The target is a bacterial Peptidase M48 domain-containing protein, or possibly one domain of it: MKFDHVFEYVEIESEYLKNILNDTLERISRYIDLEKLNLGPIKEMPTFSGEVAEVTENGWIVINSKQLQELEHHVAMAIIAHEIAHSYLEHYLDMMSDDGGLQNEKEADDQARKWGFDVDYFREVLGPPHSTEKLNNP

The starting binder is a nanobody, numbered sequentially rather than by an antibody scheme: QVQLVESGGGLVQSGDSLRLSCTASGRTSTLLIMGWYRQAPGKRRELVADIFISGRARYADSVKGRFTISRDNTKDTVYLQMNSLKPEDTAVYYCNAQLTERVGGYWGKGTQVTVSS

Backbone model:
């Protein structure tokens, strides 16, 4: 994978996921220095929440590539960018907000929009954000 | 089976310092992340700080500037230096270790930290 160095650890087998991560990170690189991402570990596996992708309370990025590949490419990129935004914004440090994490979800959406991803369409496909408690407490 | 043993907790006064340590034993894969979580009575467990095998550390906003995390990879040990302690730091502190074999990792039994005014 072209950008392995931005993750603490990489466990990805599918070429689909490698390619879509490369495409997503290449777009983010137009806006920030990728060395500033310094992301946690990433693993290709079924999520604990049942969602397509998630960031755990311990900072793991978990992606269900089988579910992700059923989506249009630009939707899949937006979903990945949203999860990367959680890690970029360090949302795992502040998971226990009064609003159930809804502010963090809005911030991650806004960050992905700033990076040029189609968050509005991704929300049309997947629906509104859920509480981060669900994502980190399977 | 990985086992985590915490030490260093206790009863101290506001403004005091404590140093927690946690040693992992029995591992069969790489310790990617070691860290400290805390849980006060009636509250959910929260991340205090963690540190990657690379040495990169992350801190909760509430402890930045007061707490310092470090690790000794030769001893599979993580340390938390807690300075300028406040009563709101009172909690059970849990060690967590994330290995390549298991997302979510392993947890220690916890050590009590009590900060009186």
């Amino acid at each position: 994978m072209k950008f392995d160095h931005v993750f603490e650890y990489v466990e990805i087998e599918s070429e689909y996921l490698k390619n879509i991560l490369n495409d997503t990170l290449e777009r983010i690189s137009r806006y920030i220095d990728l060395e500033k991402l310094n992301l946690g570990p990433i693993k290709e596996m079924p999520t604990f929440s049942g969602e397509v992708a998630e960031v755990t309370e311990n900072g793991w990025i978990v992606i269900n590539s089988k579910q992700l590949q059923e989506l249009e490419h630009h939707v899949a990129m937006a979903i990945i960018a949203h999860e990367i935004a959680h890690s970029y914004l360090e949302h795992y440090l502040d998971m226990m907000s009064d609003d159930g994490g809804l502010q963090n979800e809005k911030e991650a959406d806004d960050q992905a929009r700033k990076w040029g991803f189609d968050v509005d369409y991704f929300r049309e496909v997947l629906g509104p954000p859920h509480s981060t408690e669900k994502l980190n407490n399977p | 089976q990985v086992q985590l043993v915490e030490s260093g907790g206790g009863l101290v006064q506001s403004g005091d310092s404590l140093r927690l340590s946690c040693t992992a034993s029995g591992r069969t894969s790489t310790l990617l992340i070691m860290g400290w979580y805390r849980q006060a009575p009636g509250k959910r467990r929260e991340l205090v700080a963690d540190i990657f095998i690379s040495g990169r550390a992350r801190y909760a906003d509430s402890v930045k500037g007061r707490f310092t995390i470090s690790r000794d990879n030769t001893k599979d040990t993580v340390y938390l230096q807690m300075n300028s302690l406040k009563p709101e730091d009172t909690a059970v502190y849990y060690c967590n270790a994330q290995l390549t074999e298991r997302v979510g990792g392993y947890w220690g039994k916890g050590t009590q930290v009590t900060v009186s005014s």

The site combines strand residues of the target (Tyr9, Trp60), loop residues (Glu8, Asn38 to Pro41, Phe48, Asn58) and helical ones (Tyr92, Leu93). The binder meets it with all three CDR loops and part of its framework. Every structure and binding effect here is computed, not measured. Each variant is built on the incumbent, the best design so far, and compared with it.

With D50E, Q98N and G104E in place, predicted binding rises. In CDR2, Asp50 only grazes the target's Asn58, whereas the longer Glu50 packs against it and hydrogen-bonds to the target's Tyr92. In CDR3, the shorter Asn98 keeps the bond to Asn58 but gives up the target's Trp60, while Glu104 supplies a side chain to rest on the target's Phe48. The binder's Tyr37 loses its bond to Asn58. No edit can be credited alone, and all three are carried forward.

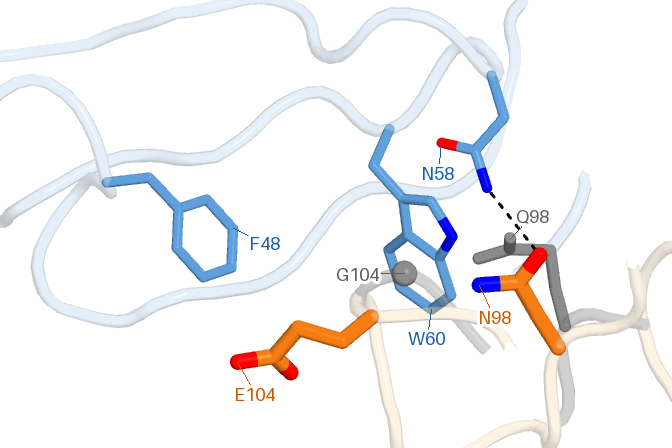
Q98N and G104E near the target's Phe48, Asn58 and Trp60, with old side chains gray, new ones orange and target residues blue. Dashes in these pictures mark polar contacts in a single prediction; some don't hold up in repeat predictions, and the text doesn't count them.

The affinity of the L32I, Y59H variant probably rises above the incumbent's. Ile32 in CDR1 covers the target's Tyr9, Pro41 and Trp60 just as leucine does, and position 59 in CDR2 remains marginal to the target's Leu93. The differences lie elsewhere: the binder's Ile33 and Phe52 add packing on the target's Asn58 and Gly40 respectively, and its Thr100 gains a backbone hydrogen bond to the target's Lys43. The binder may simply seat better. Both edits stay.

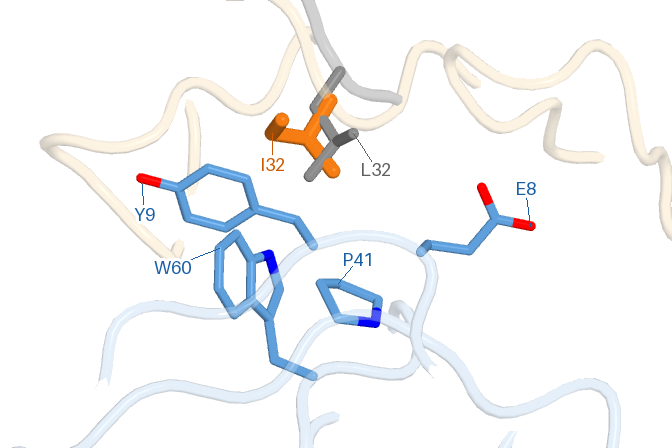
L32I beside the target's Tyr9, Pro41 and Trp60.

For F52I with N96Y, the prediction is sharply reduced binding, and no reliable pose emerges. In the incumbent, Phe52 of CDR2 lies across the target's Glu8, Gly40 and Pro41, while Asn96 of CDR3 hardly reaches the target's Asn58. Losing the ring or adding bulk at 96 could be responsible. The pair is discarded.

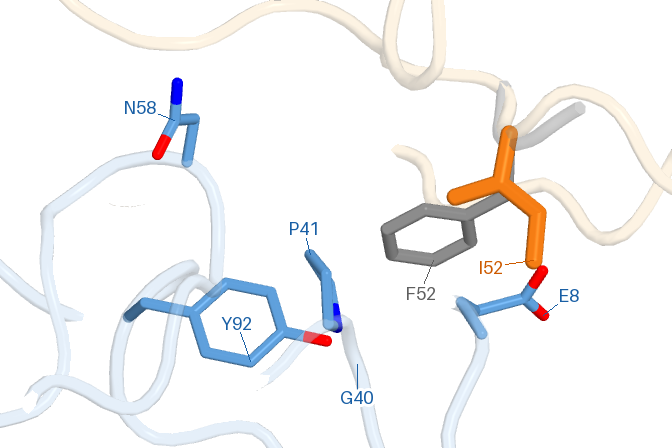
F52I laid onto the earlier pose, near the target's Glu8, Gly40 and Pro41.

F52N alone brings a steep decline in predicted affinity, again without a dependable pose. This isolates the binder's position 52. Glycine and proline offer the kind of surface on which a flat ring can lie, and a small polar amide probably cannot cover it. Phe52 stays.

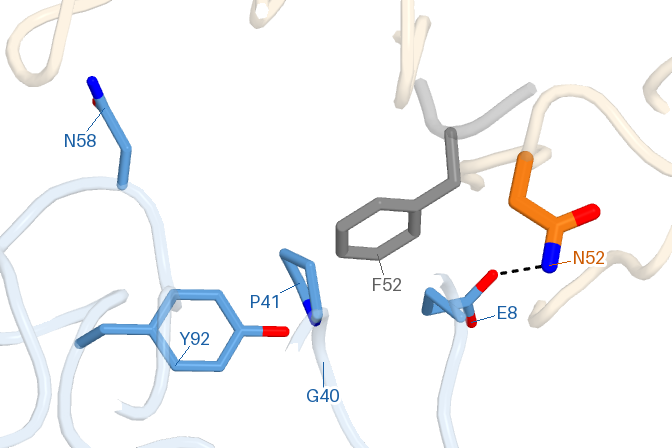
F52N near the target's Glu8, Gly40 and Pro41.

The computed verdict on I33H, F52V and S54M is a heavy loss. The model cannot place this variant with confidence. Besides removing the ring, it puts a polar side chain where Ile33 packs on the target's Pro41 and Asn58, and replaces Ser54, which hydrogen-bonds to the target's Glu8. The effects cannot be separated, and none of the edits is kept.

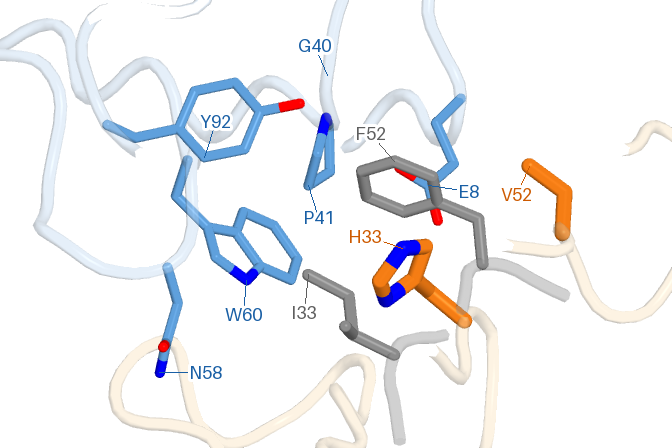
F52V and I33H near the target's Gly40, Pro41 and Asn58.

E104D, when placed in the incumbent, leaves predicted binding about where it was. Aspartate packs on the target's Phe48 as glutamate does, so the extra methylene seems dispensable. The incumbent retains Glu104.

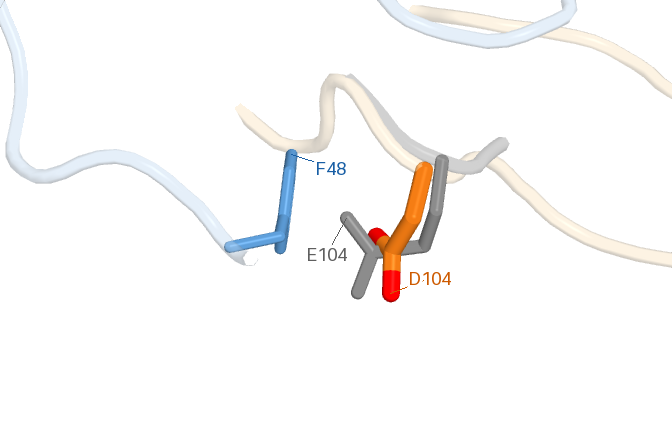
E104D beside the target's Phe48.

With N96T and E104G in place, predicted binding falls steeply. Thr96 makes no lasting contact, where asparagine at least brushes the target's Asn58, and Gly104 all but loses the target's Phe48. A side chain at 104 may matter for packing or for steadying CDR3, but the edit at 96 could share the blame. Both are dropped.

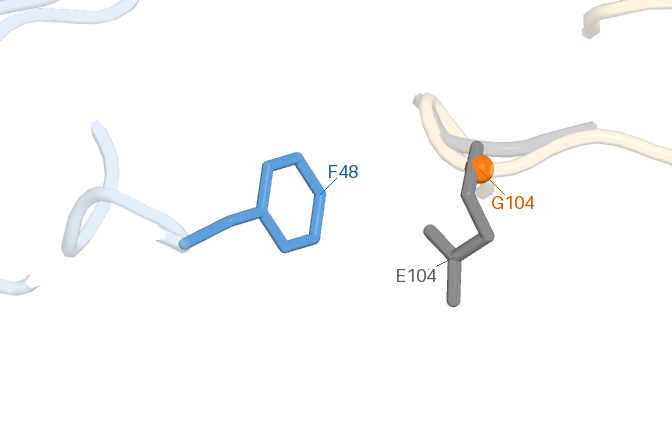
E104G beside the target's Phe48.

The affinity of the I53H, T100L, E101Y variant probably sinks far below the incumbent's, and its pose is uncertain. Ile53 in CDR2 and Glu101 in CDR3 only skim the target's Glu8 and Lys43 respectively. Thr100 is more involved, packing on the target's Tyr9 and bonding through the backbone to Lys43. Larger side chains may crowd these loops, though no single cause is evident. The incumbent stands.

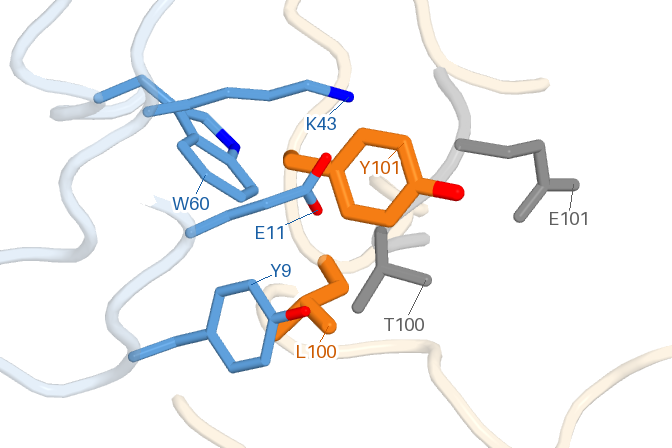
T100L and E101Y laid onto the earlier pose, near the target's Tyr9, Glu11 and Lys43.

For F52R, S54Y and N96Y, the prediction is much weaker binding, with no trustworthy pose. Arginine might seem a partner for the target's Glu8, but it replaces the ring over Gly40 and Pro41. Meanwhile, tyrosines supplant the small hydrogen-bonding Ser54 and the peripheral Asn96. All three edits are set aside.

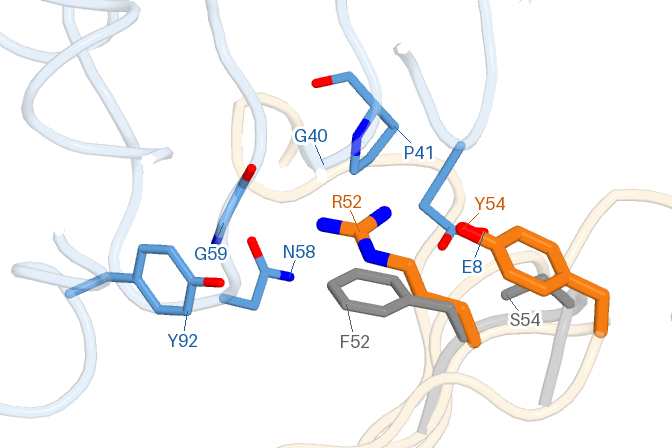
F52R and S54Y laid onto the earlier pose, near the target's Glu8, Gly40 and Pro41.

V103D marks a large decline in predicted affinity. Val103 in CDR3 nestles against the target's Met45, Phe48 and Trp60 and makes a backbone hydrogen bond to its Asn58. Aspartate keeps only glancing contact with the target's Lys43 and Phe48. The likely reason is that a carboxylate is costly to strip of water in so nonpolar a setting. Valine remains.

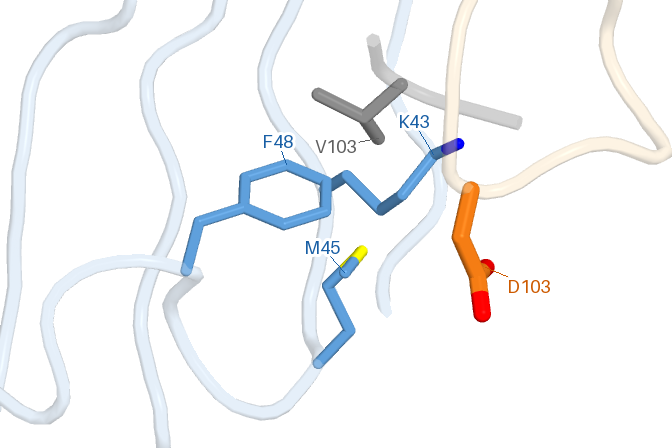
V103D near the target's Lys43, Met45 and Phe48, with the old binder laid onto the new pose.

The computed verdict on I33L is a large loss. Leucine still packs on the target's Asn58 but loses Pro41, while the binder's Ile32 also leaves Pro41 and its Phe52 leaves the target's Gly40. The two side chains are isomers, so shape is implicated: branching close to the backbone appears to help this whole cluster fit. Ile33 is retained.

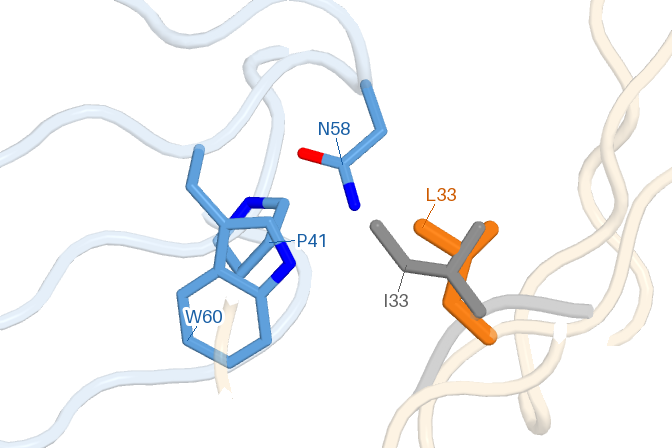
I33L near the target's Pro41, Asn58 and Trp60.

R58A, when placed in the incumbent, shifts predicted binding favorably. Arg58 in CDR2 packs on the target's Glu90, Tyr92 and Leu93 and hydrogen-bonds to Tyr92; alanine keeps only Leu93. Its neighbors, however, make new contacts. The binder's Phe52 trades the target's Gly40 for Tyr92, Ser54 adds a backbone bond to Glu8, and Arg56 forms a salt bridge with Glu90. The long arginine may have been in their way. Ala58 joins the incumbent.

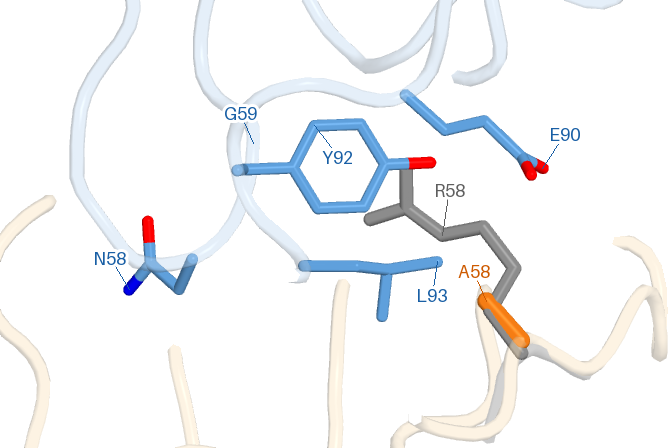
R58A near the target's Glu90, Tyr92 and Leu93.

With I53V in place, predicted binding stays roughly level. Either side chain merely brushes the target's Glu8. The binder's Phe52 loses the target's Tyr92, Ser54 loses its backbone bond to Glu8, and Asn98 exchanges its bond to Asn58 for packing on Trp60, with little net effect. The edit is not adopted.

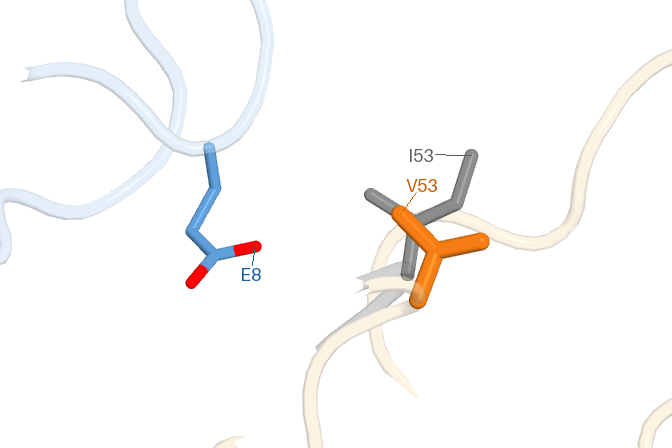
I53V beside the target's Glu8.

The affinity of the I33T, E50M, F52Y variant probably sinks well below the incumbent's, by a wide margin. Thr33 loses firm contact with the target's Pro41. Met50 packs on the target's Asn58 and Tyr92, which Glu50 by now only grazes, and Tyr52 keeps a ring on Glu8 and Pro41 but shifts from Tyr92 to Gly40. New polar contacts appear, including a salt bridge from the binder's Arg44 to the target's Glu133, yet Arg56 loses Glu90, and Ser54 and Val103 lose their backbone bonds. Given I33L, position 33 is a plausible but unproven cause. The incumbent holds.

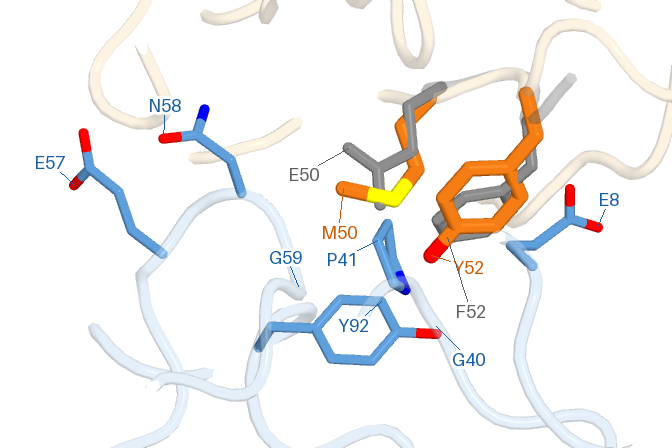
F52Y and E50M near the target's Glu8, Pro41, Asn58 and Tyr92.

For L99I, the prediction is enhanced binding. Leu99 in CDR3 scarcely meets the target's Trp60, and isoleucine has no stable contact at all. The neighboring Asn98 swaps its bond to the target's Asn58 for packing on Trp60, but the same swap accompanies I53V without benefit. The contacts therefore do not explain the gain, which may reflect loop shape. Ile99 is carried forward.

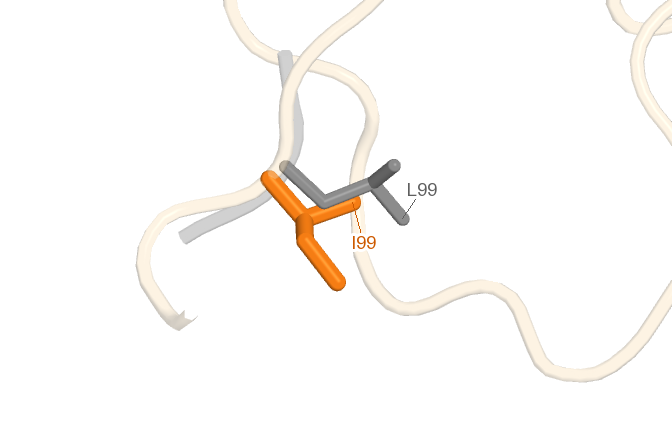
L99I, with no target residue close enough to be drawn.

S54F brings a severe decline in predicted affinity. Serine hydrogen-bonds to the target's Glu8 through both side chain and backbone, whereas phenylalanine has no hydroxyl and hardly touches it. The binder's Arg56 picks up packing on Glu8, but Phe52 leaves the target's Tyr92 and Arg44 leaves its Met96. Together with the methionine and tyrosine variants, this suggests a position suited to a small hydrogen-bond donor. Ser54 stays.

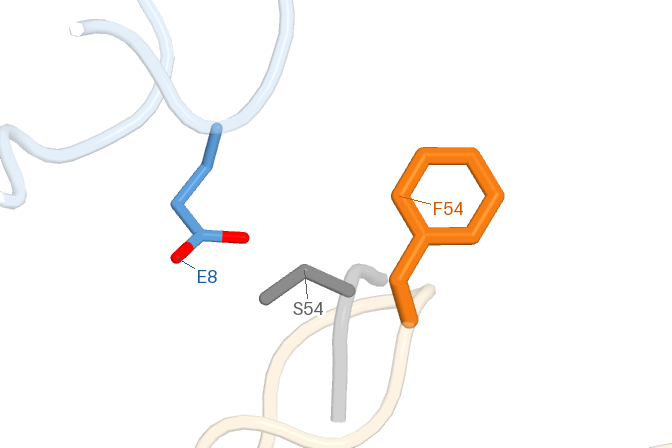
S54F beside the target's Glu8.

The computed verdict on I53K, R56G and A58M is a major loss, and the pose cannot be settled. Glycine removes the side chain with which Arg56 bridges the target's Glu8 and Glu90 and engages its Asn38. Methionine restores bulk where Ala58 meets the target's Leu93, and lysine adds charge at the marginal position 53. Losing Arg56 is a likely contributor, though it is not tested alone. The variant is rejected.

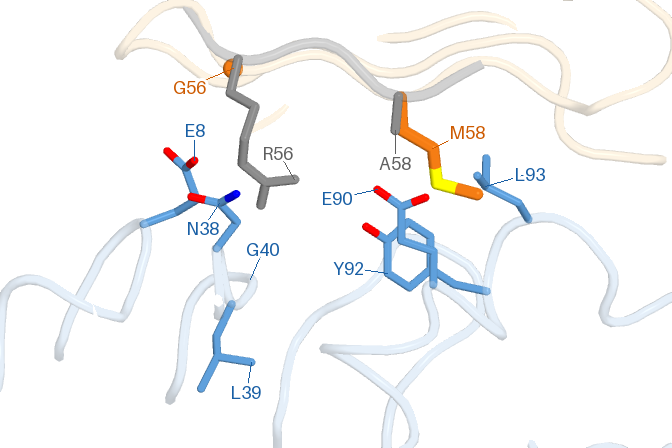
R56G and A58M laid onto the earlier pose, near the target's Glu8, Asn38, Glu90 and Leu93.

The best design overall is the L99I variant, which also carries L32I, D50E, R58A, Y59H, Q98N and G104E: QVQLVESGGGLVQSGDSLRLSCTASGRTSTLIIMGWYRQAPGKRRELVAEIFISGRAAHADSVKGRFTISRDNTKDTVYLQMNSLKPEDTAVYYCNANITERVEGYWGKGTQVTVSS

It is predicted to bind far better than the starting nanobody, and its interface is modelled with confidence.

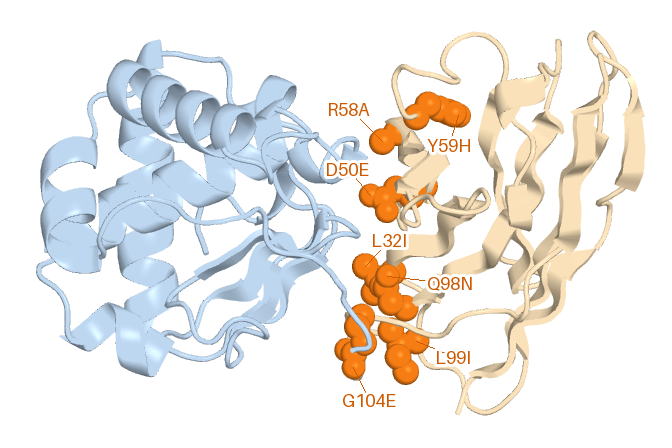
The final complex, with the target pale blue, the binder pale orange and side chains that differ from the start as orange spheres.

The predictions favor a binder that covers this target's nonpolar surfaces with closely fitted side chains. Its Ile32 lies on the target's Tyr9, Pro41 and Trp60, Ile33 on Pro41 and Asn58, the ring of Phe52 on Glu8, Pro41 and Tyr92, and Val103 on Met45, Phe48 and Trp60. The target's acidic Glu8 and Glu90 appear best met by a small donor at binder position 54 and an arginine at 56, with alanine at 58 leaving room. In CDR3, isoleucine is favored over leucine at 99, and either acid serves at 104 against the target's Phe48. The predictions argue against losing the ring at 52, adding bulk at 54, placing an acid at 103, or changing the shape at 33 even as little as from isoleucine to leucine.